# Shaping an antibody against a Bacillota flavoprotein

The target is a flavoprotein from Bacillota, or possibly a single domain of one.

Target sequence: MDLLDISPCTGCSLSKLADGATDTSVLMMAKELYRNNKPVIIGIATNDGLGISAKSIGILLSTKNTYFIPFGHDNPIDKPNSLVAKFELTVPAVIEALKNQQIQPVLEKY

The site is a largely hydrophobic helix together with the loops around it. The binder is an antibody Fv, made of heavy and light variable domains.

Starting design: VH: EVQLVESGGGLIQPGGSLRLSCAASGFTVSDFNMSWVRQAPGKGLEWVSVINSSGSIDYADSVKGRFTISRDNSKNTLYLQMSSLRAEDTAVYYCARLVKYTFLYWGQGTMVTVSS VL: DIQMTQSPFTLSASVGDRVTITCRASQSVGNYLNWYQQKPGKAPKLLIYAANWLWSGVPSRFSGSESGTDFTLTISSLQPEDFATYYCQQSYSLPPTFGQGTKVEIK

Computed backbone of the complex, before any changes:
Amino acid sequence: MDLLDISPCTGCSLSKLADGATDTSVLMMAKELYRNNKPVIIGIATNDGLGISAKSIGILLSTKNTYFIPFGHDNPIDKPNSLVAKFELTVPAVIEALKNQQIQPVLEKY
Amino acid sequence: EVQLVESGGGLIQPGGSLRLSCAASGFTVSDFNMSWVRQAPGKGLEWVSVINSSGSIDYADSVKGRFTISRDNSKNTLYLQMSSLRAEDTAVYYCARLVKYTFLYWGQGTMVTVSS
Amino acid sequence: DIQMTQSPFTLSASVGDRVTITCRASQSVGNYLNWYQQKPGKAPKLLIYAANWLWSGVPSRFSGSESGTDFTLTISSLQPEDFATYYCQQSYSLPPTFGQGTKVEIK
């Protein structure tokens, strides 16, 4: 296994991944990739990114071999805690992750 | 180093069958979307088929029902089984490794000629 | 299916010229537009992906841009090795589709 792209990655998936859970095949694949220093790519999609899921995102941002598709607010007025990846940057993000590099900027302005 | 080497092309009569192979090295075939793209002599590029890392498969309408894409993970090889071949299938056939539907790495191609 | 229309079909230019090739999609494809170079007898090679990202090893004289459904490949100073046919390709939806190609001939 050379890479895993978890997109969209919901708040539930973020929490489980951050905690090291292996109760789905995707989570088991992620654990195997981390063990082998292979990239895991995350496309955030959660209404709770600046809420409960913020802790999980923080853990994953500091986790080796974890790479994010650039993300930001989808609607800071009506959905102030919601974060979503700019999925049009998926191909560039995957290509950079295969080089062990985080595409920048990782935080996209609204 | 990523390498893709196609083989199995040749001259075949209409209605015949042929299997193309694409030997991959430097990566695991099942980890990526893999595709066949063809180019008739003097013409442009035409997508033929894809097998996604998930195992899902899609075909161009022009080949659906006649061509079958597959992979053998133990040999790290992609295949295209072609049947009911027609003159319009005459082309160089390339295999490619994809990210989404962007064609990052291409093989050198193998020529298939369908002629009486 | 999304049709990709390239222009021109053929262009002749001198070494050092700025060359522009255009590609129009029949509907919105976002930035899911790639450019490939193909020399005679060779496989295509990726040049540009996601409209304006340079593939590894591609010289900086190549660039891509987009405006709505119109996409442009620019070679800022044409070199002898740039004699080739160039294809655009949308990666937005199945089936992935290619433009007809633009042959660049060196005078």
């Amino acid at each position: 296994m050379d890479l895993l792209d978890i997109s969209p990655c919901t708040g539930c998936s973020l929490s489980k991944l951050a905690d090291g859970a292996t109760d789905t095949s995707v989570l088991m694949m992620a654990k195997e990739l981390y063990r082998n220093n292979k990239p895991v790519i995350i496309g955030i999609a959660t209404n709770d990114g600046l809420g409960i899921s913020a802790k999980s995102i923080g853990i994953l941002l500091s986790t080796k071999n974890t790479y994010f598709i650039p993300f930001g607010h989808d609607n800071p007025i009506d959905k102030p805690n919601s974060l979503v990846a700019k999925f049009e940057l998926t191909v560039p993000a995957v290509i950079e992750a295969l080089k062990n590099q985080q595409i920048q900027p990782v935080l996209e302005k609204y | 180093e990523v390498q893709l080497v196609e083989s199995g092309g040749g001259l075949i009569q209409p209605g015949g069958s042929l299997r193309l192979s694409c030997a991959a090295s430097g990566f695991t075939v099942s980890d990526f979307n893999m595709s066949w793209v063809r180019q008739a002599p003097g013409k442009g590029l035409e997508w033929v088929s894809v097998i996604n890392s998930s195992g899902s498969i899609d075909y161009a309408d022009s080949v659906k029902g006649r061509f079958t894409i597959s992979r053998d993970n133990s040999k790290n090889t992609l295949y295209l089984q072609m049947s009911s071949l027609r003159a319009e299938d005459t082309a160089v056939y390339y295999c490619a490794r994809l990210v989404k539907y962007t064609f990052l790495y291409w093989g050198q191609g193998t020529m298939v000629t369908v002629s009486s | 299916d999304i049709q990709m229309t390239q222009s021109p079909f053929t262009l002749s230019a001198s070494v050092g010229d700025r060359v522009t090739i255009t590609c129009r999609a029949s509907q919105s494809v976002g930035n899911y537009l790639n450019w490939y170079q193909q020399k005679p007898g060779k496989a295509p090679k990726l040049l540009i992906y996601a409209a304006n990202w340079l593939w590894s090893g591609v010289p900086s004289r190549f660039s891509g841009s987009e405006s709505g459904t119109d996409f442009t490949l620019t070679i800022s100073s044409l070199q002898p090795e740039d004699f080739a046919t160039y294809y655009c390709q949308q990666s937005y939806s199945l089936p992935p589709t290619f433009g007809q190609g633009t042959k660049v001939e060196i005078k």

Target residues T90, V91, P92, V94, I95 and L98 lie on the helix, while the loops supply M1 to L3, K86 to L89, and I103. Numbering is sequential along each chain and follows no antibody convention. All structures and binding effects here are computed, and none has been measured.

Each design makes one swap in the template, meaning the best design so far.

## The light chain at the helix and its preceding loop

After the swap of Y to N at light position 49, predicted affinity for the target is far lower. In the template, this framework tyrosine lies against target V91, P92 and I95. Asparagine is small and polar, so it probably cannot cover that hydrophobic patch, and the design has no reliably modelled placement on the target.

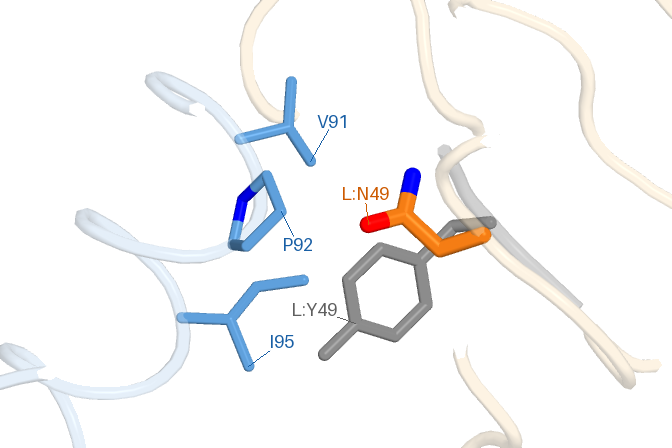
Y to N at light position 49, overlaid on the template's pose, with the old side chain gray, the new one orange and target V91, P92 and I95 blue. Dashes in these pictures mark polar contacts in a single prediction; the text counts only contacts that most of the models share.

Versus the template, a design with Y to Q at light position 49 is predicted to bind far worse. Again no dependable complex emerges. Glutamine reaches farther than asparagine, but its amide seems no better a substitute for the ring, so the tyrosine stays.

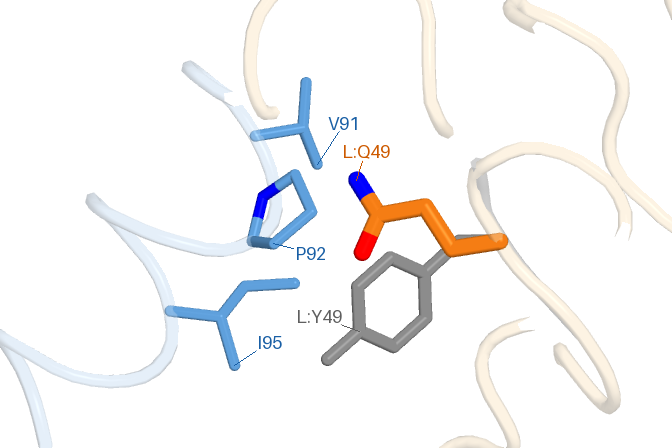
Y to Q at light position 49, overlaid on the template's pose beside target V91, P92 and I95.

Put simply, N to L at light position 31 makes the modelled binder stick more tightly. This CDR-L1 asparagine rests against target E88 and hydrogen-bonds to its backbone, whereas leucine keeps only the packing. Elsewhere, heavy T102 gains contact with target V91, and heavy T28 loses its backbone hydrogen bond to target D2. An exposed hydrogen bond competes with water, so trading one for nonpolar contact may pay. This design becomes the template.

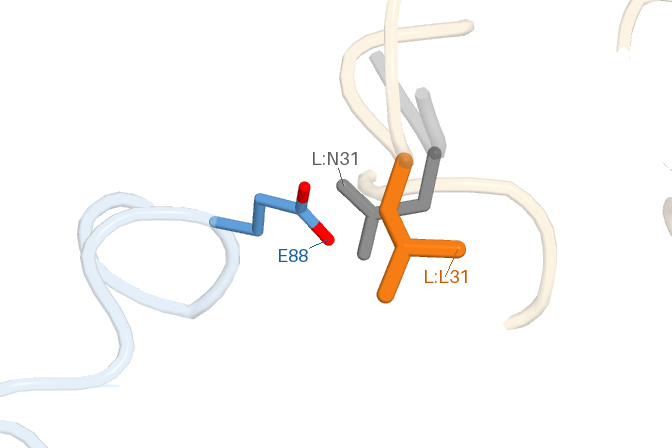
N to L at light position 31, beside target E88.

## The rim and the helical face

Swapping F to Y at heavy position 27 leaves the binder about as sticky as before in the prediction. The CDR-H1 phenylalanine only grazes target D2, and tyrosine makes no lasting contact. Heavy F32 picks up target L98, without evident benefit, and the template stands.

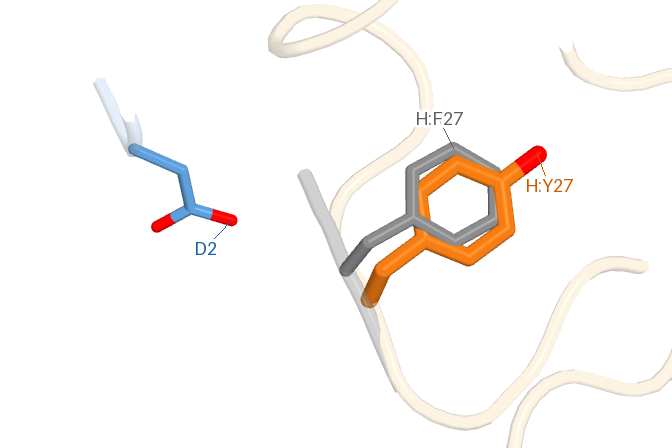
F to Y at heavy position 27, near target D2.

The predicted verdict on W to K at light position 53 is greatly reduced binding. This CDR-L2 tryptophan lies against target P92 and I103, and with lysine the complex cannot be placed with confidence. Aromatic faces pair well with proline rings, a fit that a flexible, charged chain is unlikely to reproduce.

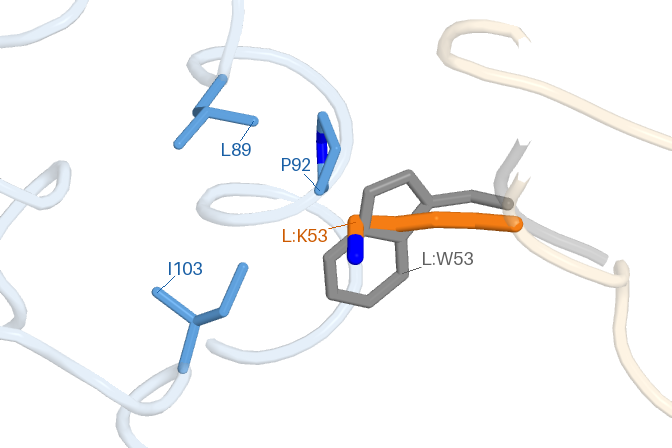
W to K at light position 53, with target L89, P92 and I103.

After W to I at light position 55, computed affinity is much lower. The tryptophan, also in CDR-L2, covers target I95, while the isoleucine design finds no convincing bound arrangement. Both side chains are hydrophobic, which suggests that reach or ring shape matters too.

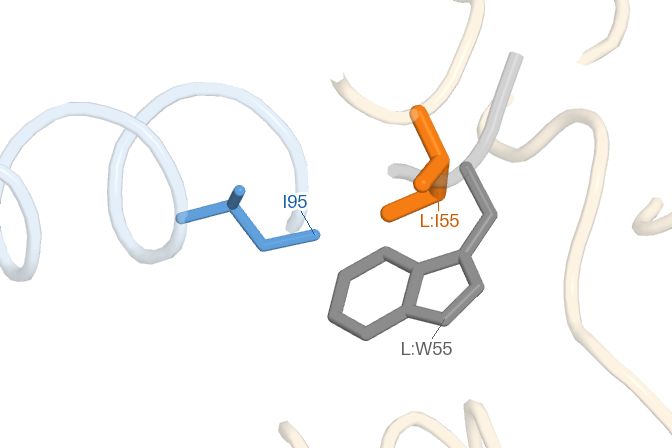
W to I at light position 55, beside target I95.

Compared with the template, Y to W at light position 49 is expected to bind far worse. Tyrosine's fit against target V91, P92 and I95 gives way to an uncertain pose. Being aromatic is apparently insufficient, and the larger indole may not fit the available space.

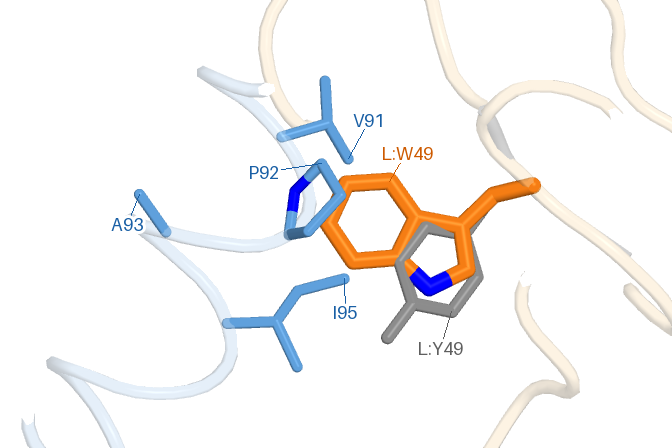
Y to W at light position 49, overlaid on the template's pose with target V91, P92, A93 and I95.

In short, with G to R at light position 30 the binder is predicted to stick much as before. Glycine in CDR-L1 merely brushes target E88. Arginine could in principle form a salt bridge with that glutamate, but it settles on no target residue, and the swap is dropped.

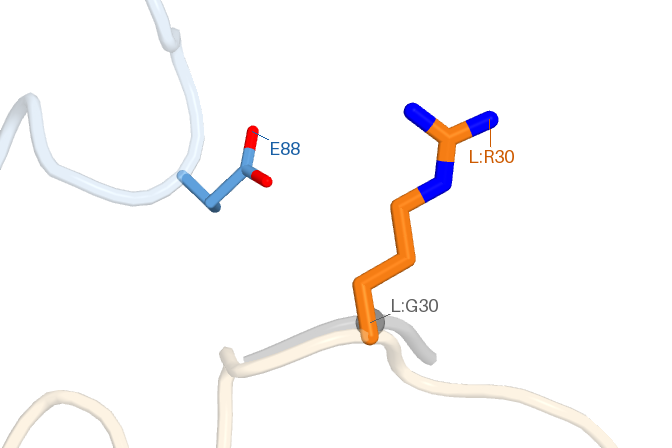
G to R at light position 30, near target E88.

Changing T to W at heavy position 102 renders the modelled binder far less sticky. The CDR-H3 threonine sits against target V91, and the tryptophan design has no trustworthy pose. A bulky ring may crowd a spot that suits a compact side chain.

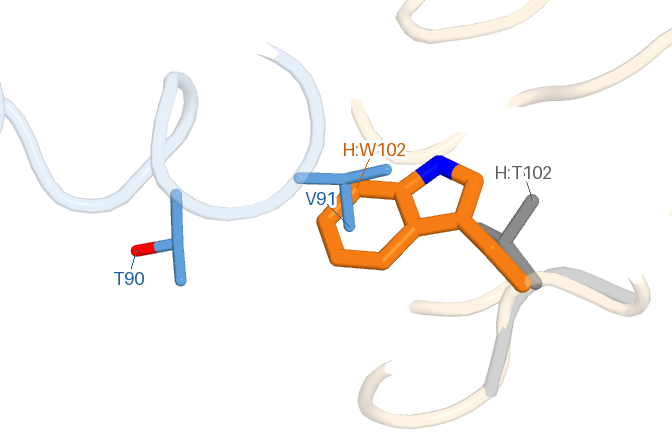
T to W at heavy position 102, overlaid on the template's pose with target T90 and V91.

The computed verdict on W to S at light position 53 is sharply reduced binding. No reliable complex is found. Serine adds no charge, so the likeliest problem it shares with lysine is the loss of the broad ring over target P92 and I103.

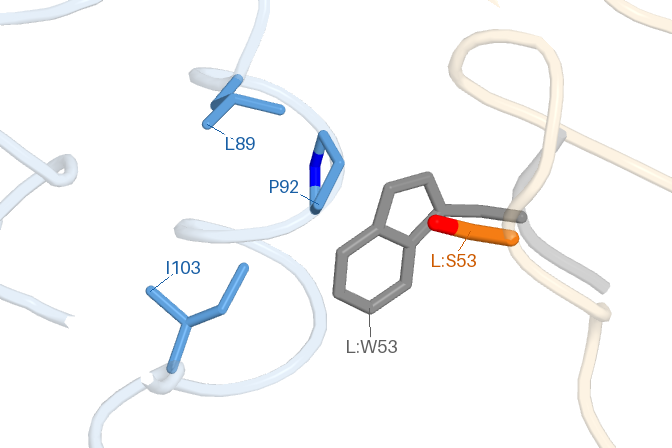
W to S at light position 53, with target L89, P92 and I103.

After T to N at heavy position 102, expected affinity is far lower. The binder's placement again becomes uncertain, although asparagine is close to threonine in size. Bulk alone therefore cannot explain this position, and threonine's branched shape and methyl group may be what suits target V91.

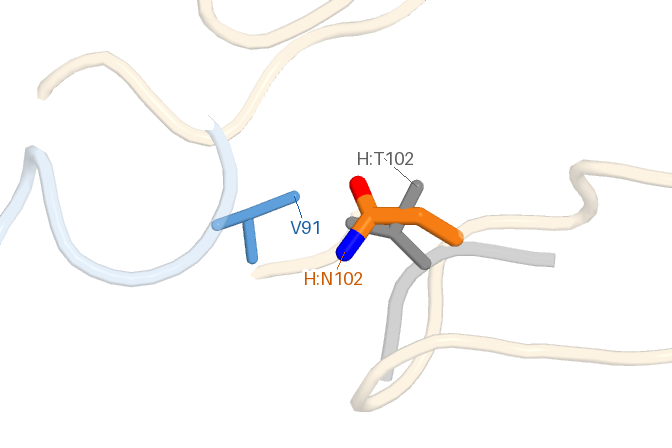
T to N at heavy position 102, beside target V91.

Against the template, W to V at light position 53 is predicted to bind much worse. Valine is nonpolar but probably too short to span target P92 and I103, and it too yields no dependable pose. The template still differs from the start only by light L31.

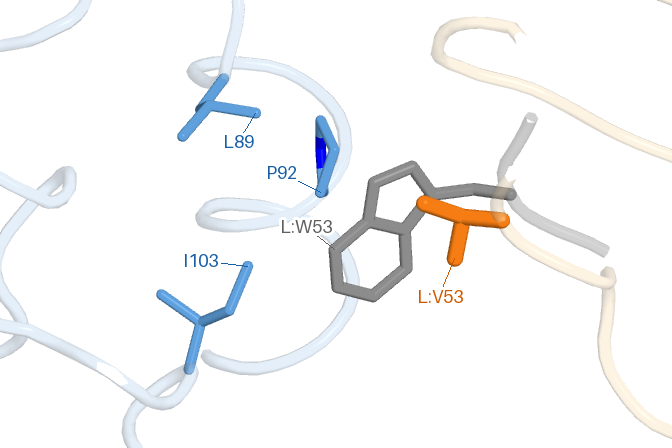
W to V at light position 53, with target L89, P92 and I103.

## The heavy loops and neighbouring light residues

Put simply, V to I at heavy position 99 tightens predicted binding. Both residues nestle against target V91 and V94 from CDR-H3, while heavy F32 loses its contact with target D2. Isoleucine keeps valine's branching and adds a carbon, plausibly filling the same hydrophobic space more completely. The swap joins light L31 in the template.

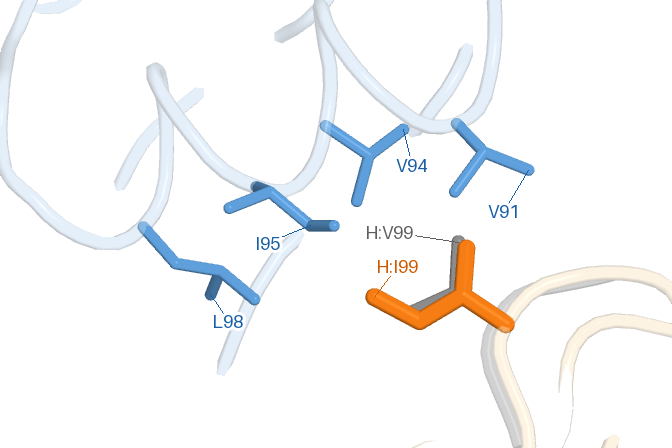
V to I at heavy position 99, with target V91, V94, I95 and L98.

Swapping T to W at heavy position 28 leaves the modelled binder about equally sticky. In the current template this CDR-H1 threonine has no stable contact, and tryptophan only skims target D2. Heavy D31 also gains packing against that aspartate, but these rim contacts seem to add little, and the threonine stays.

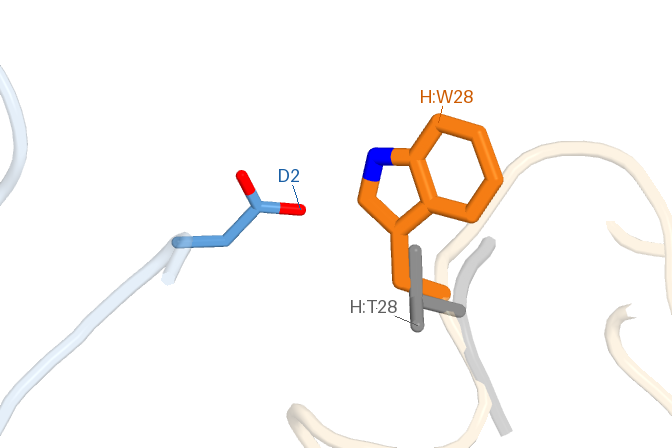
T to W at heavy position 28, near target D2.

The verdict on A to G at light position 50 is reduced predicted binding. Alanine in CDR-L2 touches target P92, and glycine loses that contact. The missing methyl group is the simplest explanation, though a more flexible backbone could contribute.

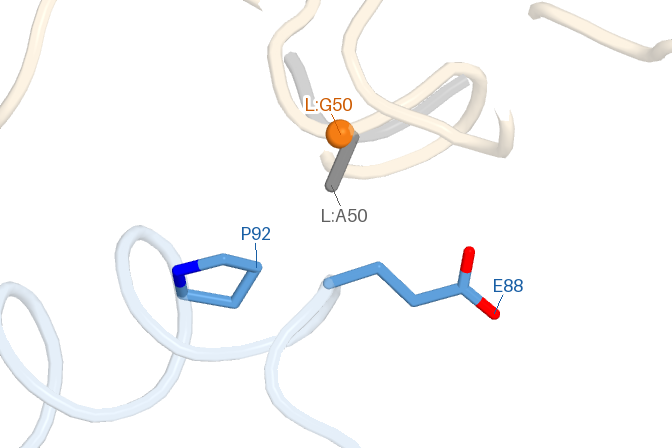
A to G at light position 50, with target E88 and P92.

After K to E at heavy position 100, computed affinity is higher. Lysine and glutamate both lie against target T90 and V91 from CDR-H3, and no new salt bridge appears. The contacts do not explain why reversing the charge helps. This design becomes the template.

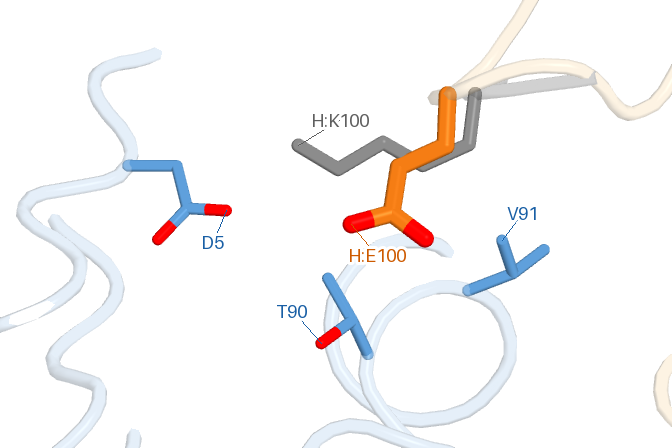
K to E at heavy position 100, with target D5, T90 and V91.

Versus that template, Y to I at light position 49 is predicted to bind worse. Isoleucine keeps target V91 and P92 but no longer reaches I95. Light Y32 also loses its hydrogen bond to the backbone of target F87, and light A50 parts from target P92. A new backbone hydrogen bond from light L31 to target E88 and new packing of light W53 on target E96 apparently fail to compensate. The tyrosine is retained.

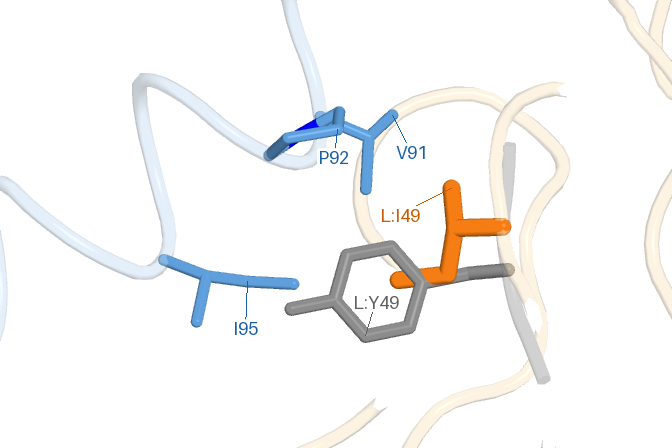
Y to I at light position 49, with target V91, P92 and I95.

In plain terms, E to H at heavy position 100 makes the modelled binder stick less tightly. Histidine meets target T90 and V91 just as glutamate does, so the contacts leave the difference unexplained. A preference for negative charge would fit both swaps here, but remains an inference. Glutamate stays.

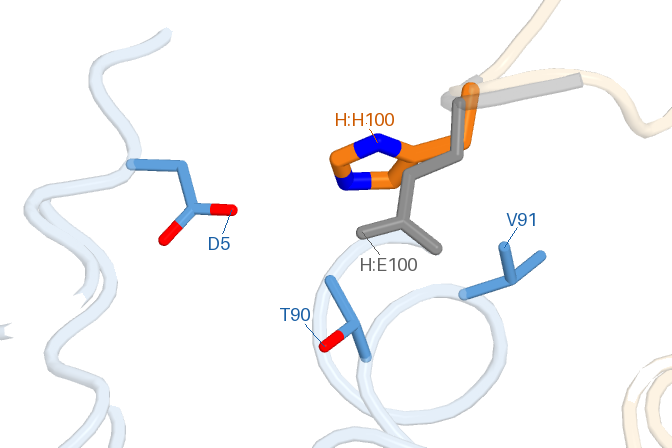
E to H at heavy position 100, with target D5, T90 and V91.

## The interface as a whole

The best design carries N to L at light position 31, V to I at heavy position 99 and K to E at heavy position 100. It is predicted to bind far better than the starting design, with moderate confidence in the modelled interface.

Final design: VH: EVQLVESGGGLIQPGGSLRLSCAASGFTVSDFNMSWVRQAPGKGLEWVSVINSSGSIDYADSVKGRFTISRDNSKNTLYLQMSSLRAEDTAVYYCARLIEYTFLYWGQGTMVTVSS VL: DIQMTQSPFTLSASVGDRVTITCRASQSVGLYLNWYQQKPGKAPKLLIYAANWLWSGVPSRFSGSESGTDFTLTISSLQPEDFATYYCQQSYSLPPTFGQGTKVEIK

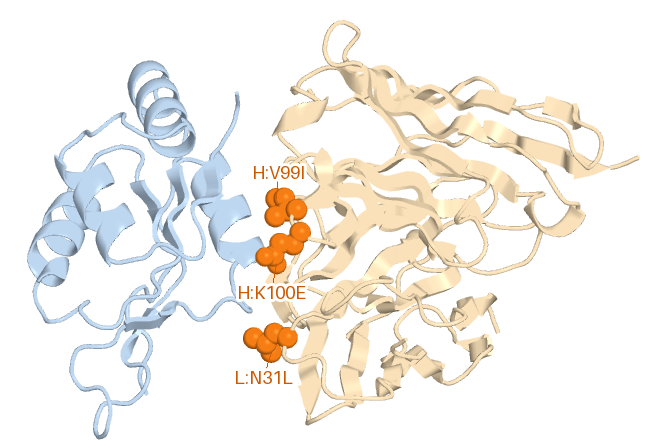
The whole final complex, with the target pale blue, the binder pale orange and the side chains that differ from the start as orange spheres.

The predictions favor a closely fitted, mostly nonpolar cover for the target helix. On the light chain, that means Y49 across target V91, P92 and I95, W53 against target P92 and I103, W55 over target I95, and the methyl of A50 beside target P92. On the heavy chain, they favor isoleucine at 99, glutamate at 100 and threonine at 102, all gathered around target V91. Beside target E88, leucine is preferred to asparagine at light position 31.

Light Y32 hydrogen-bonds to the backbone of target F87 and E88, heavy L104 meets target I95, and heavy D31 and F32 engage the target's N-terminal residues, though no swap tests these positions.

The predictions argue against replacing the aromatics at light 49, 53 and 55, even with the hydrophobic alternatives tried, against trimming light A50, and against a large ring or an amide at heavy 102. Larger side chains at heavy 27, heavy 28 and light 30, on the rim, bring no expected gain. Predicted binding improves instead through changes to residues that already sit against the target.